# Substitutions in a minibinder against a Sordariales acyl-CoA N-acyltransferase

The starting design was a 74-residue, three-helix minibinder that sat against a Sordariales acyl-CoA N-acyltransferase mainly through its first helix, third helix and C-terminal tail. All structures and outcomes here were computed, not measured.

Target: MPYSTHPITPSDAIPLARNNCTAFWHQPYWRIMWPKDMQLPFMLAQVEKRITASVIINNRDAMRHEKAVDDETGEIIGYCRWMLPEWLVQRGKETGEVIWKERQVEEVSEDFRKKAEEEMEGAWFEPREDMGELDEKIDEAMARLSRDREYIKLEYLAVYPERQGQGIGTALVESGIRKAEELGVPIFVMGFDVSRRLYMRLGFREMESVLQDDRKFGGDGNYNAYFMVYDKHLV

Starting binder: MRLLFELRAFRRFLLRWYVGDIDRHREREAFEYAFDLFRRRYPDFDAEEYEDEFWDRFLKTAKLLRFIRNRNVQ

In silico complex, binder last:
Amino acid sequence: MPYSTHPITPSDAIPLARNNCTAFWHQPYWRIMWPKDMQLPFMLAQVEKRITASVIINNRDAMRHEKAVDDETGEIIGYCRWMLPEWLVQRGKETGEVIWKERQVEEVSEDFRKKAEEEMEGAWFEPREDMGELDEKIDEAMARLSRDREYIKLEYLAVYPERQGQGIGTALVESGIRKAEELGVPIFVMGFDVSRRLYMRLGFREMESVLQDDRKFGGDGNYNAYFMVYDKHLV
Amino acid sequence: MRLLFELRAFRRFLLRWYVGDIDRHREREAFEYAFDLFRRRYPDFDAEEYEDEFWDRFLKTAKLLRFIRNRNVQ
């Protein structure tokens, strides 16, 4: 099935919420933080209320967004989000240029922004408290390996479940790689076991891995987090 | 007690409204920004009197926000 990558707009809120929630719904590492009896339609409704303010129009200066769209149906079947390093955002402001403008979300009116924020405020968003303790080793490694924000960071990657295994995730990441190479800026990503192979195929190098054990929190046990970098000059 | 209610409100505020980068090396700066926004948004309680308690709540919530963000990449 042919598909293509595009920038997002605020009108994409509902199909993005659907893509993103369903993509993670079956990931044990994601599900552990939510109540076991929570139903997908409920979470979809909550994410629909949040996503405009929390994602789409959020941190417009640094965030760059891509959707993958089925060329036949027009449906959103994948999404990724990139964060520009602070030094690059500031350099763009000094020169009056918007870095990677073709993936920046359009400005919205103050009235639209306030409405989106009100919708988000009314949403349920109650992850389990104390889940953050599980990631202490991940957070230490993340802070140490990020090297003062010199990377473009891959912050979000979600492919619609029925469309996984069709190269969509690869295409989304390749689009960011092309821009990163043009800009001369390396990419940083952290992934778990399921996605490591994708990044290795694309030329990312593993810097470090961290072994996690979530049994204390009711999980299934050991899994790895992998910290990886794409840098054209090191490949 | 009223302080506990306000600390829970601050957590909800952080989870719903805070959209900035929470970096371990910049946590105090991020807290000061978020705390100022919270006090302006909810001025009826003198949160400044309890800044240490709000700072502690911020740190716990920041860990949770990082946990959520760590799972955003498939």

Helix 1 lay along the target stretch from Glu117 to Glu129. Helix 3 set hydrophobic side chains against target Met33, Phe125 and Pro127, and arginines against target Asp135 and Asp139. The tail paired its backbone with a target strand at Leu157. This design was the first lead.

1. The first candidate was p.Tyr42Met/p.Arg66Leu. Binder Tyr42, in a loop, had hydrogen-bonded to target Glu121, and Arg66, on helix 3, had formed a salt bridge with target Asp139. Frankly, the prediction looked like a large step backward. Binder Met42 found no stable partner, Leu66 merely rested against the aspartate, and the pose shifted, costing Asn72 its strand pairing. Losing either polar anchor could have been responsible.

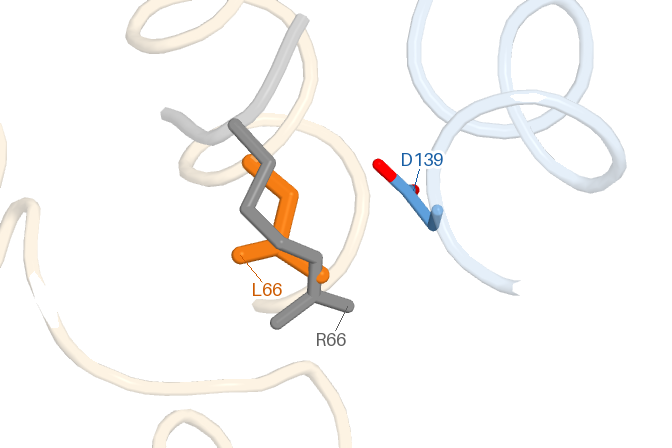
The p.Arg66Leu site beside target Asp139, with the old side chain gray, the new one orange and the target blue. Only one of the repeated predictions is pictured each time, with dashes for its possible hydrogen bonds; some don't hold up in repeat predictions, and the text doesn't count them.

2. In p.Arg41Tyr/p.Phe67Tyr, binder Arg41 on helix 2 had paired with target Glu121, while Phe67 on helix 3 had nestled among target Met33, Met131, Leu134 and Asp135. These substitutions had a neutral influence on predicted binding. Binder Tyr41 disengaged, but Tyr67 kept the packing and hydrogen-bonded to the backbone of target Tyr29, perhaps compensating.

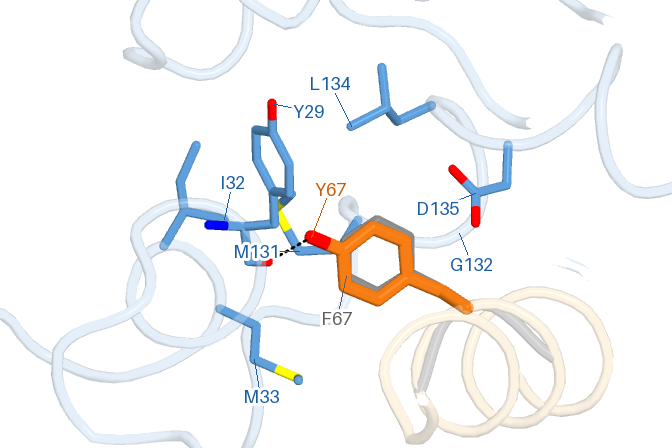
The p.Phe67Tyr site among target Tyr29, Met33, Met131, Leu134 and Asp135.

3. Next came p.Arg16Lys/p.Trp17Asn on helix 1. The arginine had reached target Glu121, Ala123 and Glu126, and the tryptophan had covered target Glu117, Met120 and Glu121. In the modelled complex, the change was affinity-neutral. Binder Lys16 retained only the Glu121 contact and Asn17 held nothing, suggesting that neither original side chain was essential.

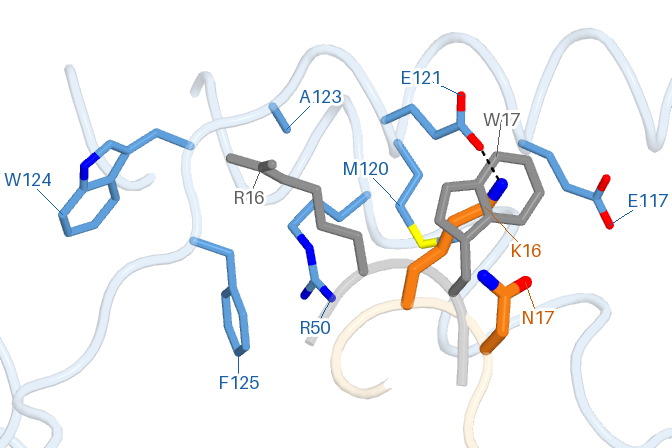
The p.Arg16Lys/p.Trp17Asn sites facing target Glu117, Met120, Glu121 and Ala123.

4. Candidate p.Arg16Gln/p.Asn70Trp replaced the same arginine along with a helix 3 asparagine that had hydrogen-bonded to target Asp135 and Asp139. Relative to the current lead, computed binding was essentially unchanged. The glutamine touched target Met120 and Ala123, while the tryptophan spread over target Ile138, Asp139, Met142 and Met190. Added burial may have balanced the lost polar contacts.

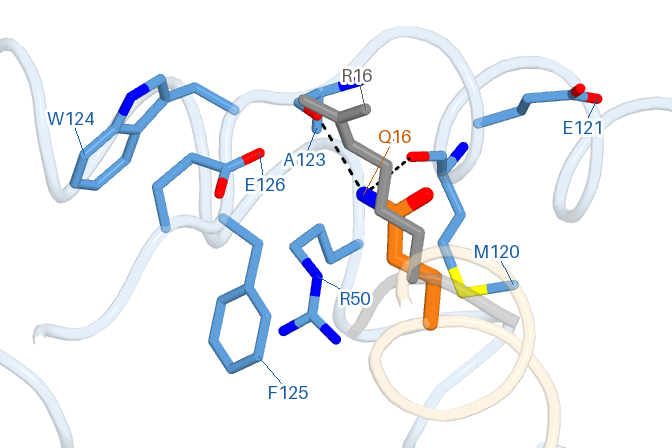
The p.Arg16Gln site near target Met120, Ala123 and Glu126.

5. In p.Arg12Tyr/p.Ile68Met, the helix 1 arginine had only grazed target Glu126, whereas the helix 3 isoleucine had fitted against target Met33, Phe125 and Pro127. The binder was now predicted to bind less readily. The tyrosine stayed peripheral, and the methionine kept only target Phe125. I suspect the flexible chain filled this patch less well than the branched one, although it was not tested alone.

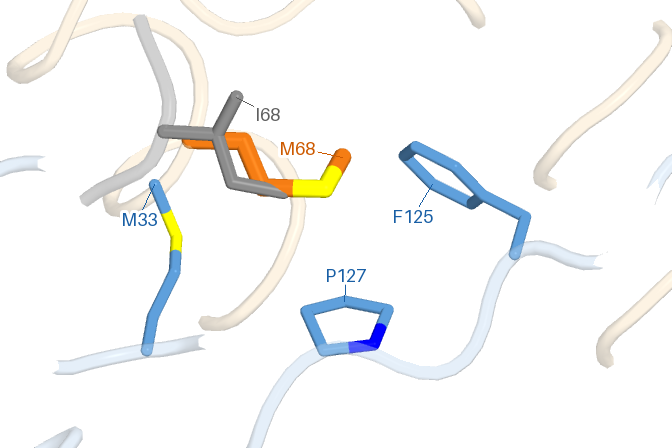
The p.Ile68Met site against target Met33, Phe125 and Pro127.

6. Candidate p.Phe67Arg/p.Asn70Arg changed the helix 3 ring beside target Met33 and Met131 and the amide bonded to target Asp135 and Asp139. The prediction flagged an affinity gain, and this became the current lead. Binder Arg67 still lay against both methionines and added a salt bridge to target Asp135. Binder Arg70 paired with target Asp139 while reaching Ile138, Met142 and Met190. Arginine's long stem and charged tip plausibly suited this acid-rimmed hydrophobic surface, though neither substitution could be credited separately.

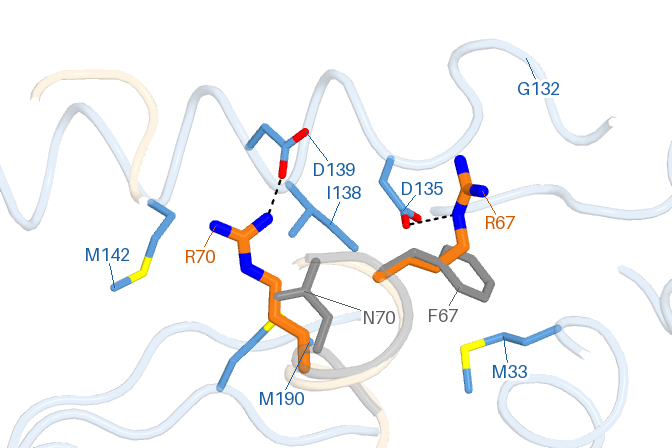
The p.Phe67Arg/p.Asn70Arg sites with target Met33, Asp135, Asp139 and Met142.

7. On that background came p.Asp23Tyr/p.Arg67Ile. The binder's loop aspartate had touched target Met142 and paired with Lys153; the arginine had spanned target Met33, Met131 and Asp135. This mutant looked like a step backward in the prediction. The tyrosine moved onto target Met83, and the shorter isoleucine met target Leu134 but missed Met33. The lost reach or the lost charge pairing probably mattered.

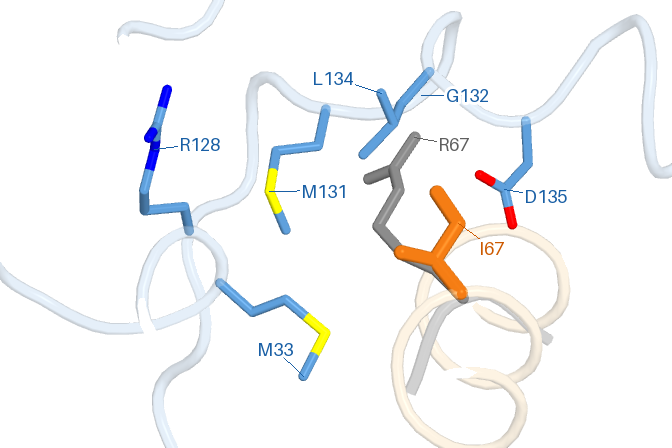
The p.Arg67Ile site among target Met33, Met131, Leu134 and Asp135.

8. In p.Lys63Arg/p.Arg67Tyr, both on helix 3, the old side chains had formed salt bridges with target Glu133 and Asp135, respectively. The pair neither favored nor disfavored modelled binding. Binder Arg63 leaned on target Gly132 and Glu133, while Tyr67 retained target Met33 and bonded to the Tyr29 backbone. A positive charge at binder position 67 therefore seemed replaceable.

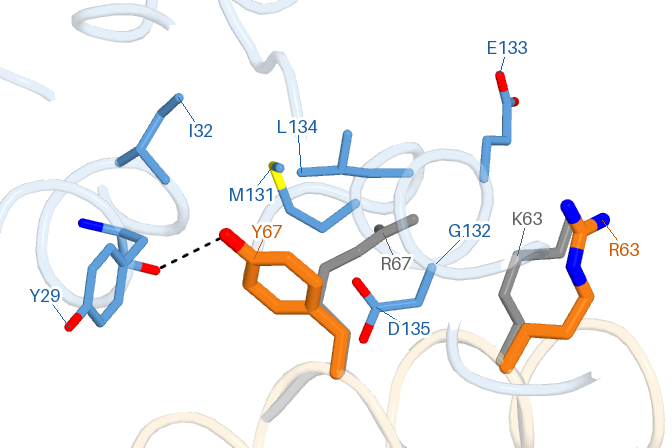
The p.Lys63Arg/p.Arg67Tyr sites near target Tyr29, Met131, Glu133 and Asp135.

9. Candidate p.Asp21Lys/p.Val73Ala altered a loop aspartate paired with target Lys153 and a tail valine lying on target Glu155 and Tyr156. For the complex, this was predicted to be a strongly affinity-reducing change. The new lysine turned to target Asn59, and the alanine lost target Tyr156 despite gaining a backbone hydrogen bond to Tyr199. Charge reversal, thinner tail packing or both could explain the drop.

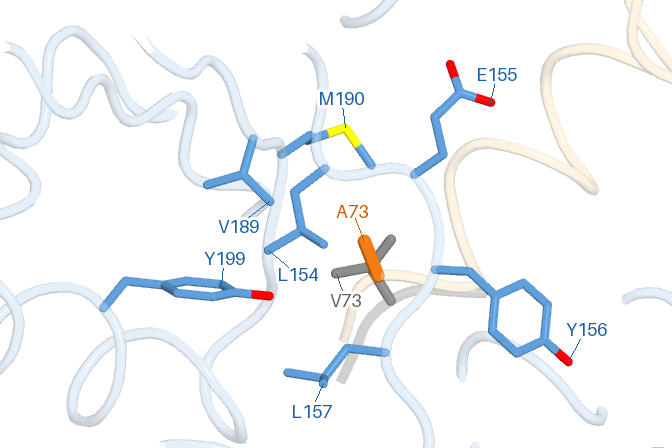
The p.Val73Ala site beside target Glu155, Tyr156 and Tyr199.

10. With p.Lys63Asn/p.Arg66Tyr, the residues replaced were helix 3's salt-bridge partners for target Glu133 and Asp139. Against the current lead, expected binding deteriorated. Binder Asn63 only brushed target Asp139, and Tyr66 made no lasting contact. Together with the first candidate, this suggested a role for binder Arg66, without isolating it.

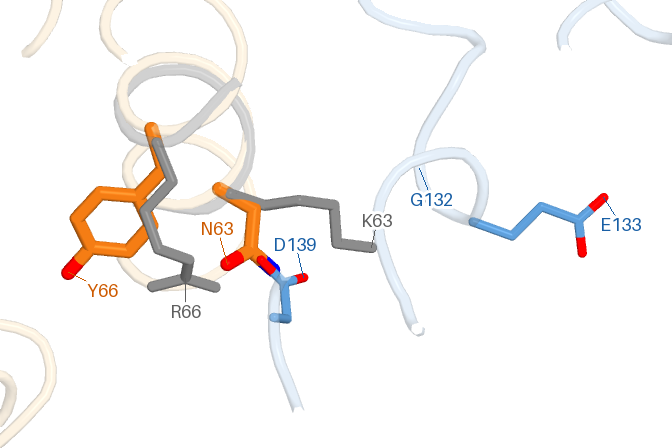
The p.Lys63Asn/p.Arg66Tyr sites opposite target Gly132, Glu133 and Asp139.

11. Candidate p.Arg16Leu/p.Trp17His returned to helix 1. Here the arginine had contacted target Met120, Ala123, Phe125 and Glu126, and the tryptophan target Asn58, Glu117 and Met120. The binder was now predicted to bind more readily, and both substitutions joined the current lead. The leucine settled against target Arg50, Met120 and Phe125, its backbone bonding to Ser54; the histidine kept target Asn58 and Met120. Binder Arg12 took over target Ala123 and Glu126, so the gain may have come from dividing packing and polar duties between neighbors.

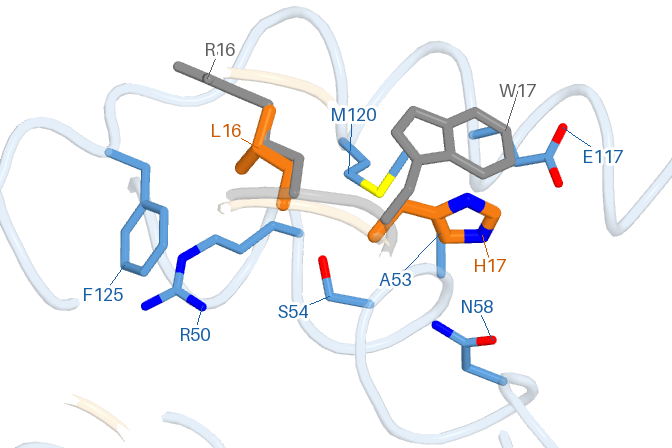
The p.Arg16Leu/p.Trp17His sites with target Arg50, Ser54, Asn58, Met120 and Phe125.

12. In p.Arg12Asn/p.Gly20Phe, the arginine had held target Glu126 and the backbone of Glu121 and Ala123, while the loop glycine had no regular partner. The prediction pointed to an affinity loss. The asparagine scarcely reached target Glu126, the phenylalanine found nothing, and binder Leu16 and His17 lost their backbone hydrogen bonds to the target. Binder Arg12 had apparently become an anchor, though replacing glycine might also have strained the loop.

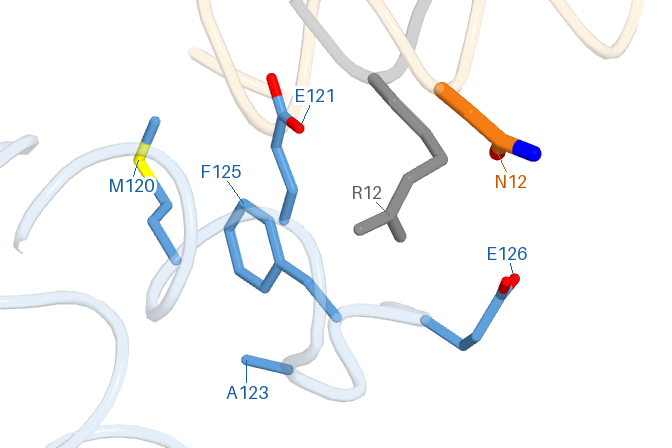
The p.Arg12Asn site near target Glu121, Ala123 and Glu126.

13. Next was p.Arg24Glu/p.Arg70Tyr. Binder Arg24, in a loop, had paired with target Glu136, and binder Arg70 with target Asp139. Honestly, the computed result looked like a wash. The glutamate sat unfavorably close to target Asp139, but the tyrosine hydrogen-bonded to that aspartate and still covered target Ile138, Met142 and Met190, which may have sufficed.

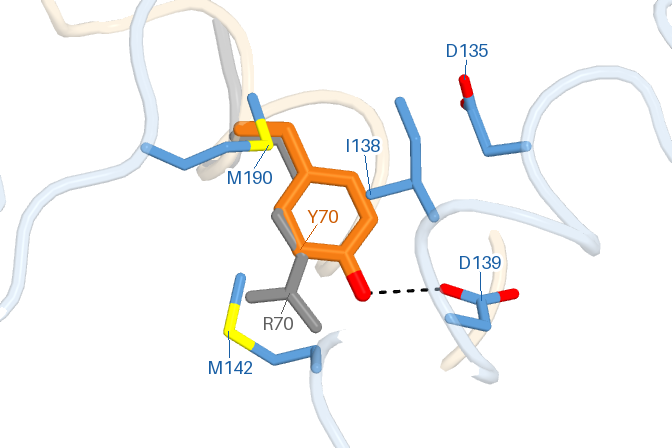
The p.Arg70Tyr site against target Ile138, Asp139, Met142 and Met190.

14. In p.Leu15Ala/p.Asn72Glu, the helix 1 leucine had covered target Phe125 and Pro127, and the tail asparagine had lain along target Tyr156 and Leu157. Together the substitutions disfavored predicted binding. The glutamate kept the strand pairing and added hydrogen bonds to target Asn20 and Trp30, but the alanine lost target Pro127 and binder Leu16 loosened. Weaker helix packing or the cost of burying a charge may have outweighed the new bonds.

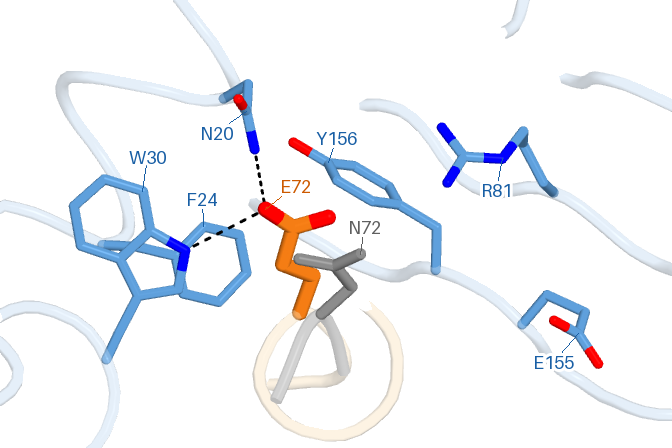
The p.Asn72Glu site among target Asn20, Phe24, Trp30 and Tyr156.

15. Candidate p.Leu64Ala/p.Leu65Ile changed adjacent helix 3 leucines, the first touching target Pro127 and Glu129, the second without a consistent contact. The prediction indicated little effect on affinity, and the current lead stood. The alanine just skimmed target Pro127 and the isoleucine stayed unengaged, suggesting that bulk at binder position 64 was dispensable.

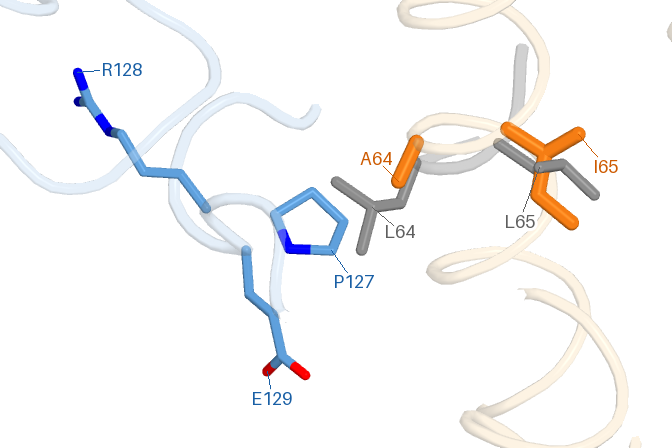
The p.Leu64Ala/p.Leu65Ile sites near target Pro127, Arg128 and Glu129.

The best design overall was candidate 11, carrying p.Arg16Leu/p.Trp17His/p.Phe67Arg/p.Asn70Arg. It was predicted to bind better than the start, with a confidently modelled interface.

Final binder: MRLLFELRAFRRFLLLHYVGDIDRHREREAFEYAFDLFRRRYPDFDAEEYEDEFWDRFLKTAKLLRRIRRRNVQ

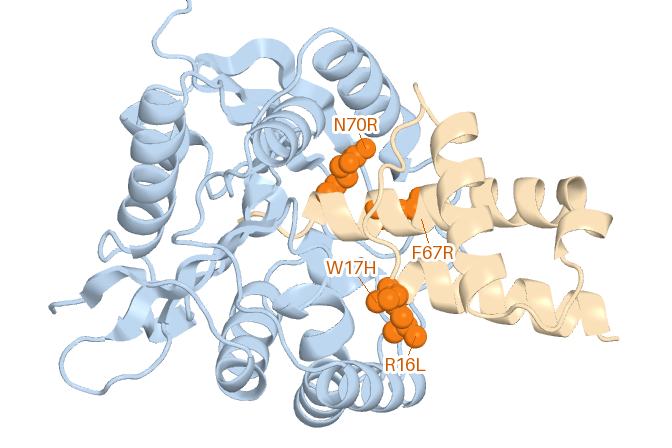
The whole final complex, with the target pale blue, the binder pale orange and side chains differing from the start as orange spheres.

On helix 3, the predictions favored long side chains with polar tips at binder positions 67 and 70, covering the target's methionines while reaching its Asp135 and Asp139. Arginine served at both, and tyrosine was tolerated. They also favored keeping binder Arg66 for charge and Ile68 for packing. On helix 1, they favored leucines at 15 and 16 against target Phe125, alongside binder His17 and with Arg12 addressing target Glu126. Binder Arg71 and Gln74 were extensively engaged but never varied, and Asn72 and Val73 held the tail along the target strand.

Because substitutions came in pairs, the warnings remained inferences. The predictions argued against shrinking binder Leu15 or Val73, shortening Arg12, removing the charge at 66, placing a short branched residue at 67, or giving up the loop aspartates that faced target Lys153.